Student: Which surface of the target, a bacterial KilA-N DNA-binding domain-containing protein, does this minibinder cover?
Target: MDIQAIQQIIFYVRGQRVILDFHLAELYEVETKILKQAVRRNIERFPDDFMFELTKDEINSLIHNIRSQSVIFNWPSITYTPFAFTEQGVAMLSSVLRSERAIKVNI
Starting binder: MSSLEKIKKYLKKEFKKLGYELNDEQAEILVEALFMVAIFYFPEEPEKAIKKDPEKFAKRFSKKFGPNKIKFFEKLEQ

Predicted structure:
Amino acid sequence: MDIQAIQQIIFYVRGQRVILDFHLAELYEVETKILKQAVRRNIERFPDDFMFELTKDEINSLIHNIRSQSVIFNWPSITYTPFAFTEQGVAMLSSVLRSERAIKVNI
Amino acid sequence: MSSLEKIKKYLKKEFKKLGYELNDEQAEILVEALFMVAIFYFPEEPEKAIKKDPEKFAKRFSKKFGPNKIKFFEKLEQ
């Protein structure tokens, strides 16, 4: 974790803790587009309790809640619906990204 | 003594208790997954938390994502 970046990356959606695709892409140091393509090529490894696509209403609710409480948060340009990953989805994503290319997590 | 090597050793130990022999490549994949999963519990300093008690994290991880979650691990062996 970088000491300079103190921001919320864990959200509650559908009663589950999730991390969104753009935050995971940042952690893996890859473009979000590349991460999402890898997931789509391996979609059978991501059942609904591993990964799901946010609805527009869920995105709007997250943005509203963040703005009411947070001072620092940079929501990326919203031209797509983010993928949300549960704990098991994040575990699977590590395997998918490792097998697709030599991607190193900055730990 | 490397924290990475300790976690790999503990993961191999825990998975062996569950009847699964991890090779080194599989263990490396699972270590990366373990660090990413730790973010859900320690979002600010996951590495520090893991270093404090790597065996605890390996036990918790193997219990949740061990071989009994066959579909998960069938994909890891590609």

Tutor: The binder's second and fourth helices cover the target's helical stretch from Glu87 to Arg98, plus a neighbouring patch around Arg17 and Ile19. The structures and every change in binding we discuss are computed, not measured.

Student: The first round puts isoleucine in place of the binder's Val37, which touches the target's Glu87 and Ala91. Is predicted binding better or worse?

Tutor: Far worse, with no reliable binding arrangement. There is probably no room for an extra carbon against that helix.

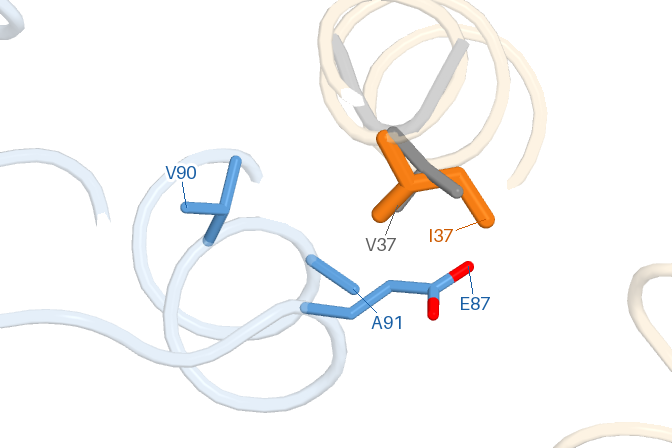
Isoleucine in place of Val37 near Glu87, Val90 and Ala91, with the old side chain gray, the new one orange and target residues blue. These views use one predicted model apiece and draw its polar contacts as dashes; the text follows the consensus of the predictions, so the two can differ.

Student: Is proline in place of Ala33, which also meets the target's Ala91, predicted to be neutral?

Tutor: No, detrimental. Proline still reaches Ala91, but neighbouring contacts rearrange. Lacking a backbone hydrogen-bond donor, it may distort the second helix.

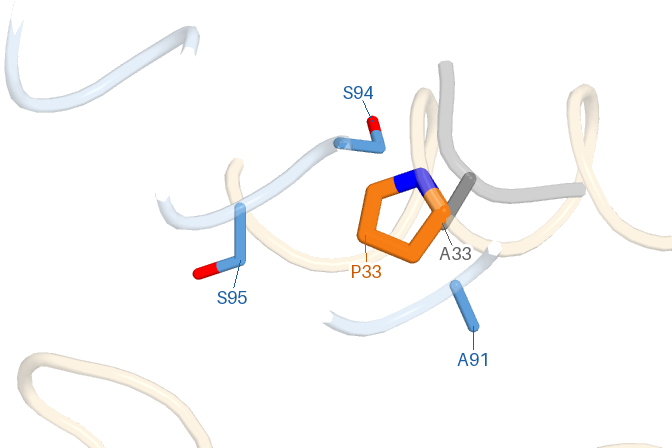
Proline in place of Ala33, by the target's Ala91, Ser94 and Ser95.

Student: Take tyrosine in place of Phe35, which contacts the target's Ile107, and arginine in place of Lys64, which forms a salt bridge with its Glu87. Would the modelled complex be more or less stable?

Tutor: More stable, so this becomes the running best. Tyr35 lets go of Ile107, Arg64 keeps the salt bridge, and the binder's Ile39 gains the target's Ile9. Arginine's spread-out charge may suit Glu87, but neither substitution is tested alone.

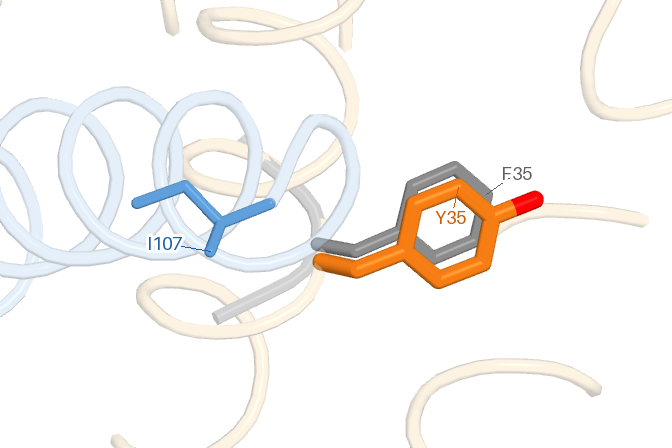
Tyrosine in place of Phe35, with the target's Ile107.

Student: Next comes leucine in place of each of Ile29, Ala33 and Tyr41. On the target, Ile29 touches Ser95 and Arg98, Ala33 lies by Ala91, and Tyr41 hydrogen-bonds to Arg17 and Glu87. Does the prediction beat the running best?

Tutor: It falls far below, without a convincing complex. Leucine cannot make Tyr41's hydrogen bonds and might crowd position 33, though the blame can't be divided.

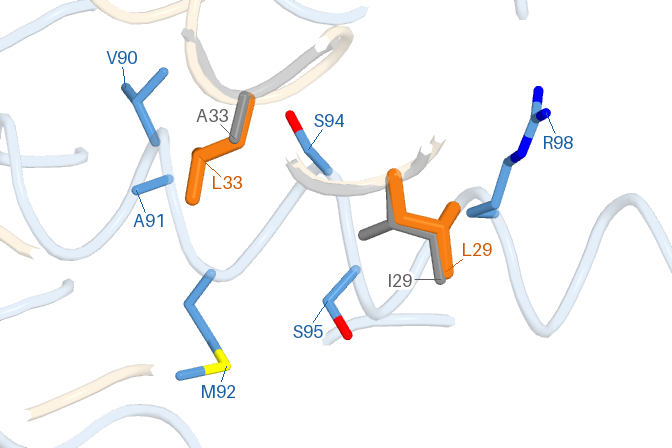
Leucine in place of Ile29 and Ala33, overlaid on the earlier pose near the target's Ala91, Ser95 and Arg98.

Student: What about alanine in place of Phe40, with arginine in place of Lys71? Lys71 has no lasting partner, while Phe40 nestles among the target's Ile10, Arg17, Val18, Ile19, Thr86, Glu87 and Val90. Is the expected effect neutral?

Tutor: No, heavily detrimental, and the binder finds no dependable position. Emptying that largely hydrophobic pocket is the likelier cause.

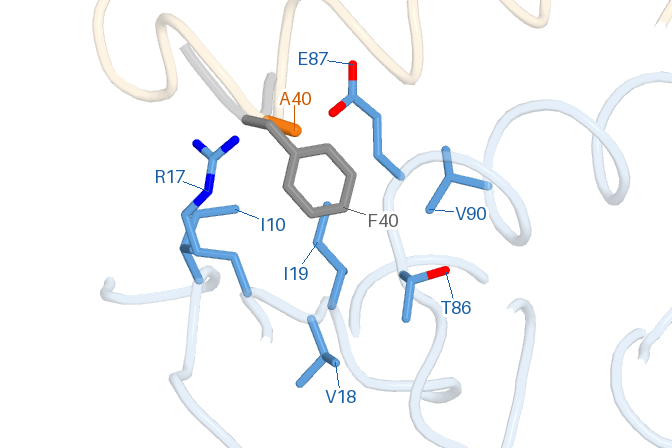
Alanine in place of Phe40, overlaid on the earlier pose among the target's Ile10, Ile19 and Val90.

Student: Suppose we have glutamine in place of Glu32, glutamate in place of Phe40 and valine in place of Gln78. Glu32 touches the target's Tyr28 and pairs with its Arg101, Phe40 fills the pocket, and Gln78 is free. Would predicted stability rise or fall?

Tutor: It falls sharply, leaving no credible pose. Putting charge in the pocket and removing a salt bridge could both contribute.

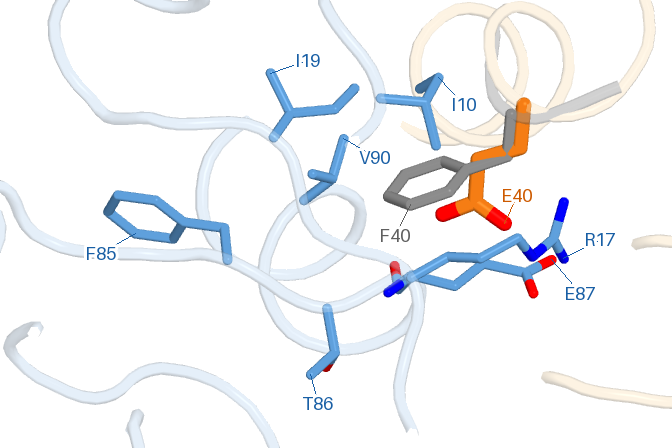
Glutamate in place of Phe40, overlaid on the earlier pose near the target's Arg17, Ile19 and Glu87.

Student: Now take lysine in place of Met36, which rests on the target's Leu27 and Tyr28, and glutamate in place of Lys75, currently without a stable contact. Better or worse in the model?

Tutor: Far worse, and the binder's placement is uncertain. A charged lysine probably suits that greasy patch poorly, though Glu75 may share the blame.

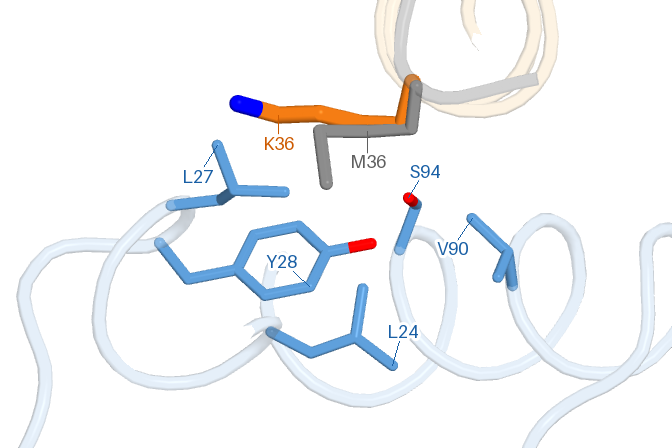
Lysine in place of Met36, near the target's Leu24, Leu27 and Tyr28.

Student: Lys69 makes no consistent contact with the target. Is leucine in place of Lys69 computed to be neutral?

Tutor: No, beneficial, and it joins the running best. Leu69 settles against the target's Met92, plausibly burying hydrophobic surface. The binder also shifts, with its Glu32 pairing with the target's Arg98 and its Phe72 reaching the target's Arg45.

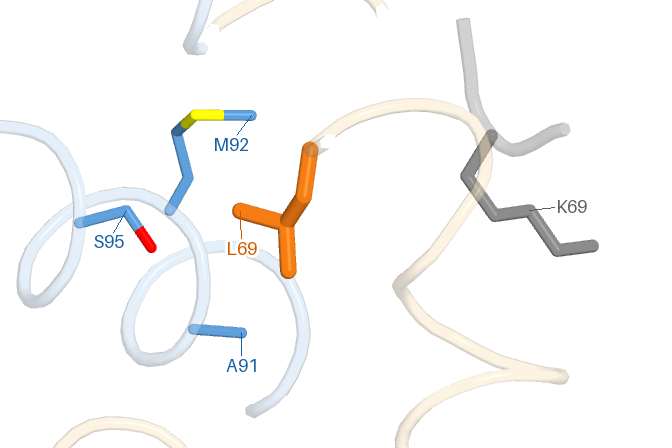
Leucine in place of Lys69 near the target's Ala91, Met92 and Ser95, with the old binder overlaid on the new pose.

Student: With aspartate in place of the pocket residue Phe40, and nothing else, would the predicted complex be more or less stable?

Tutor: Much less stable, with no trustworthy arrangement. Aspartate is presumably too short to fill the pocket, and brings negative charge close to the target's Glu87.

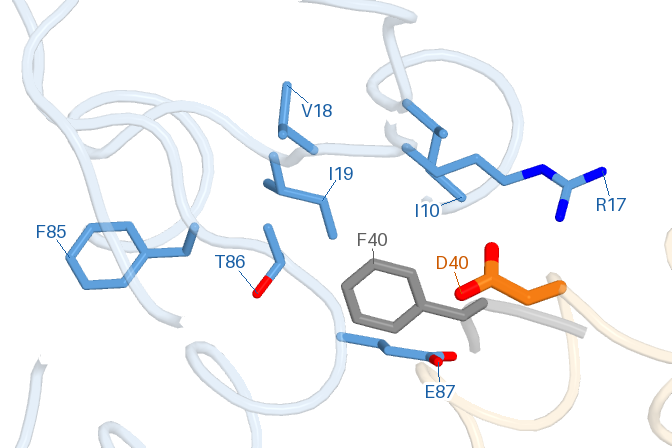
Aspartate in place of Phe40, among the target's Arg17, Ile19 and Glu87.

Student: This round has glycine in place of Glu44, tyrosine in place of Leu69 and leucine in place of Phe73. Glu44 is a loop residue without a partner, Leu69 touches the target's Met92, and Phe73 grazes its Ser99. How does predicted binding compare with the running best?

Tutor: It is far worse. Tyr69 meets Ser95 instead of Met92, Gly44 and Leu73 hold no contacts, and the binder's Tyr41 loses the target's Arg17. Giving up Met92 may matter, as may a floppier loop.

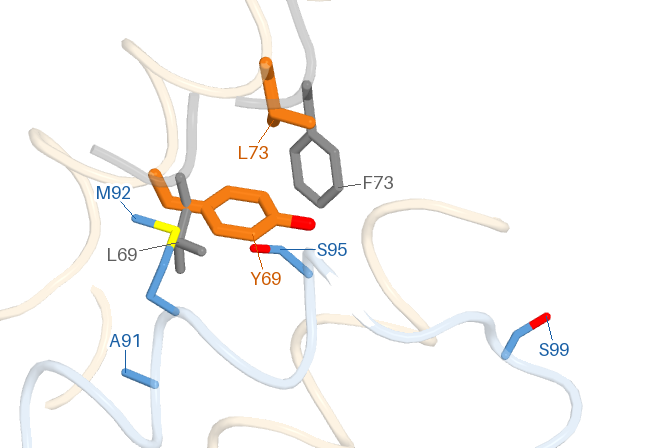
Tyrosine in place of Leu69 and leucine in place of Phe73, near the target's Met92, Ser95 and Ser99.

Student: Asn68 only brushes the target's Phe50 and Met92. Is aspartate in place of Asn68 predicted to be neutral?

Tutor: Yes, about neutral, and it isn't kept. Aspartate brushes the same residues, so its charge probably stays in water.

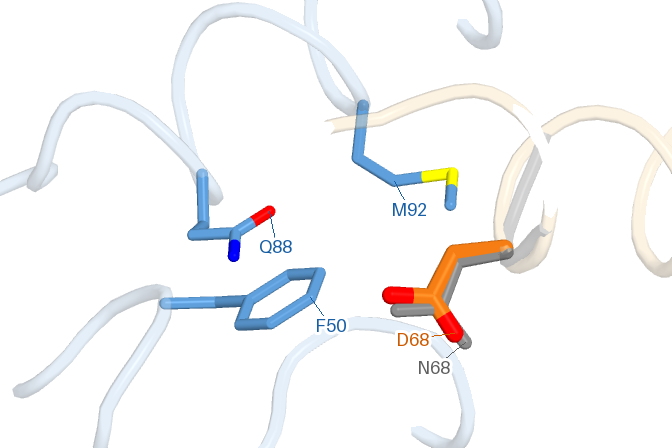
Aspartate in place of Asn68, near the target's Phe50, Gln88 and Met92.

Student: Consider methionine in place of both Ile39 and Phe72, with histidine in place of Leu76. On the target, Ile39 touches Ile9, Phe72 spans Arg45, Met92, Ser95, Val96 and Ser99, and Leu76 skims Ser99. Would the modelled complex gain or lose stability?

Tutor: It loses a great deal, and no clear pose emerges. Flexible methionine may be a poor replacement for Phe72's broad ring, but the other substitutions could contribute.

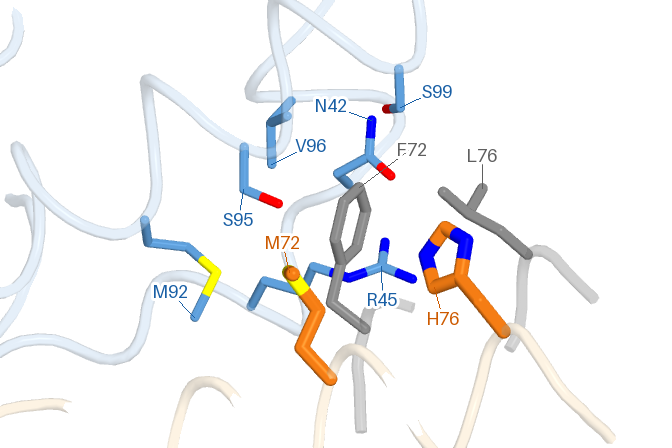
Methionine in place of Phe72 and histidine in place of Leu76, near the target's Arg45, Met92, Val96 and Ser99.

Student: Does valine in place of Phe40, in the pocket by the target's Ile19 and Val90, leave predicted binding better or worse?

Tutor: Far worse, with no convincing way to dock. Being hydrophobic seems insufficient here; the side chain apparently needs size too.

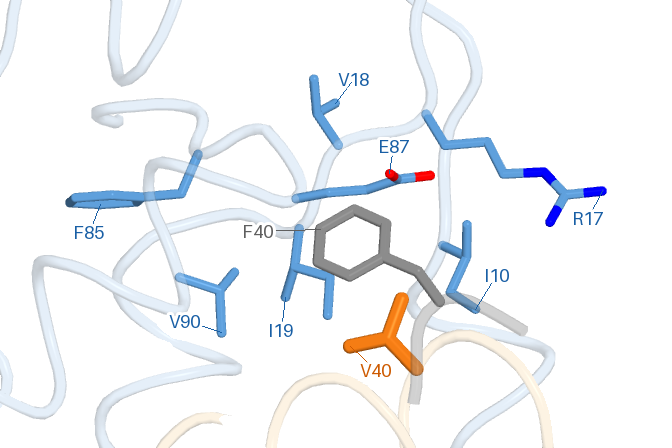
Valine in place of Phe40, among the target's Ile10, Ile19 and Val90.

Student: Lys71 now just reaches the target's Arg45. Is leucine in place of Lys71 expected to be neutral?

Tutor: Yes, roughly, so the running best stands. Leu71 makes a backbone hydrogen bond to Arg45, while its side chain seems to add little.

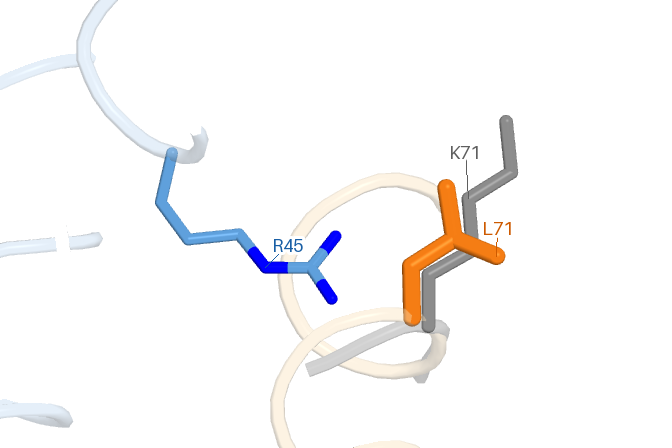
Leucine in place of Lys71, beside the target's Arg45.

Student: Take tyrosine in place of the pocket's Phe40 and leucine in place of Phe65, which covers the target's Glu87, Gln88 and Ala91. Would the computed complex be more or less stable?

Tutor: Less stable. Tyr40 stays in the pocket and hydrogen-bonds to the target's backbone at Phe85 and Thr86, but loses Ile10 and the backbone bond to Arg17. Leu65 loses Glu87. The new bonds apparently don't repay the losses, and either substitution could be responsible.

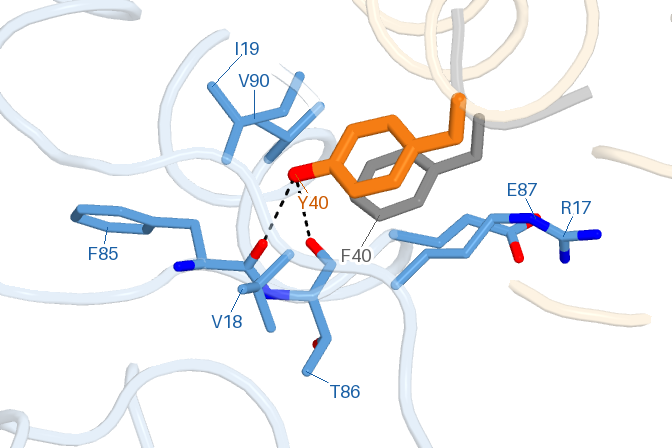
Tyrosine in place of Phe40, near the target's Arg17, Phe85 and Thr86.

Student: Now there is threonine in place of Val37, histidine in place of Phe65 and asparagine in place of Lys71. On the target, Val37 touches Ala91, Phe65 covers Glu87, Gln88 and Ala91, and Lys71 grazes Arg45. Is predicted binding better or worse than the running best?

Tutor: Better, and all three are kept. Thr37 touches Glu87, Val90 and Ala91, His65 retains the old ring's contacts while hydrogen-bonding to Glu87, and Asn71 hydrogen-bonds to Arg45. Threonine is about valine's size, so it may fit where isoleucine seemingly cannot. No single substitution can take the credit.

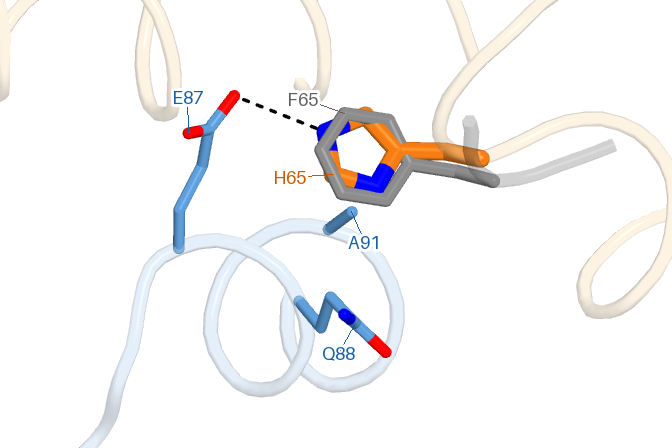
Histidine in place of Phe65, by the target's Glu87, Gln88 and Ala91.

Student: Which design is best overall?

Tutor: That one, carrying Tyr35, Thr37, Arg64, His65, Leu69 and Asn71. It is predicted to bind far better than the starting design.
Final binder: MSSLEKIKKYLKKEFKKLGYELNDEQAEILVEALYMTAIFYFPEEPEKAIKKDPEKFAKRFSKRHGPNLINFFEKLEQ

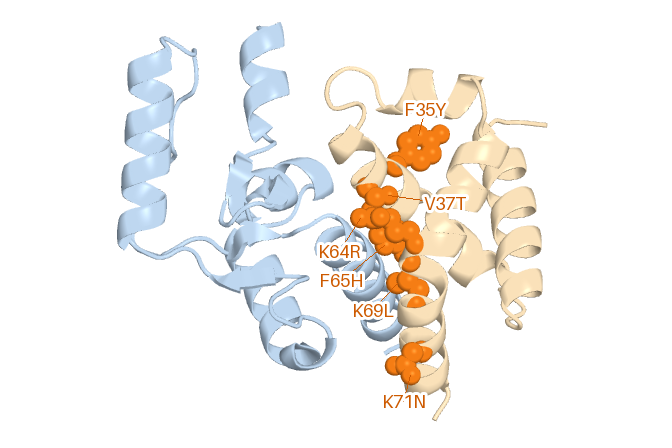
The whole final complex, with the target pale blue, the binder pale orange and the side chains that differ from the start as orange spheres.

Student: So what does this target want from a binder?

Tutor: The predictions favor phenylalanine at binder position 40, filling the pocket by the target's Ile10, Ile19 and Val90. They also favor leucine at 69 against the target's Met92, and a compact side chain at 37 against its Ala91. The binder's Met36 and Phe72 appear to supply further hydrophobic packing, though they are only changed alongside other residues.

Around that core, the best model meets the target's charges with polar partners. The binder's Tyr41, Arg60, Arg64 and His65 surround Glu87, with Tyr41 also bonding to Arg17, while its Glu32 pairs with Arg98 and its Asn71 with Arg45.

The predictions argue against small or charged residues at 40, extra bulk at 37 and proline at 33, and less certainly against lysine at 36 or tyrosine at 69.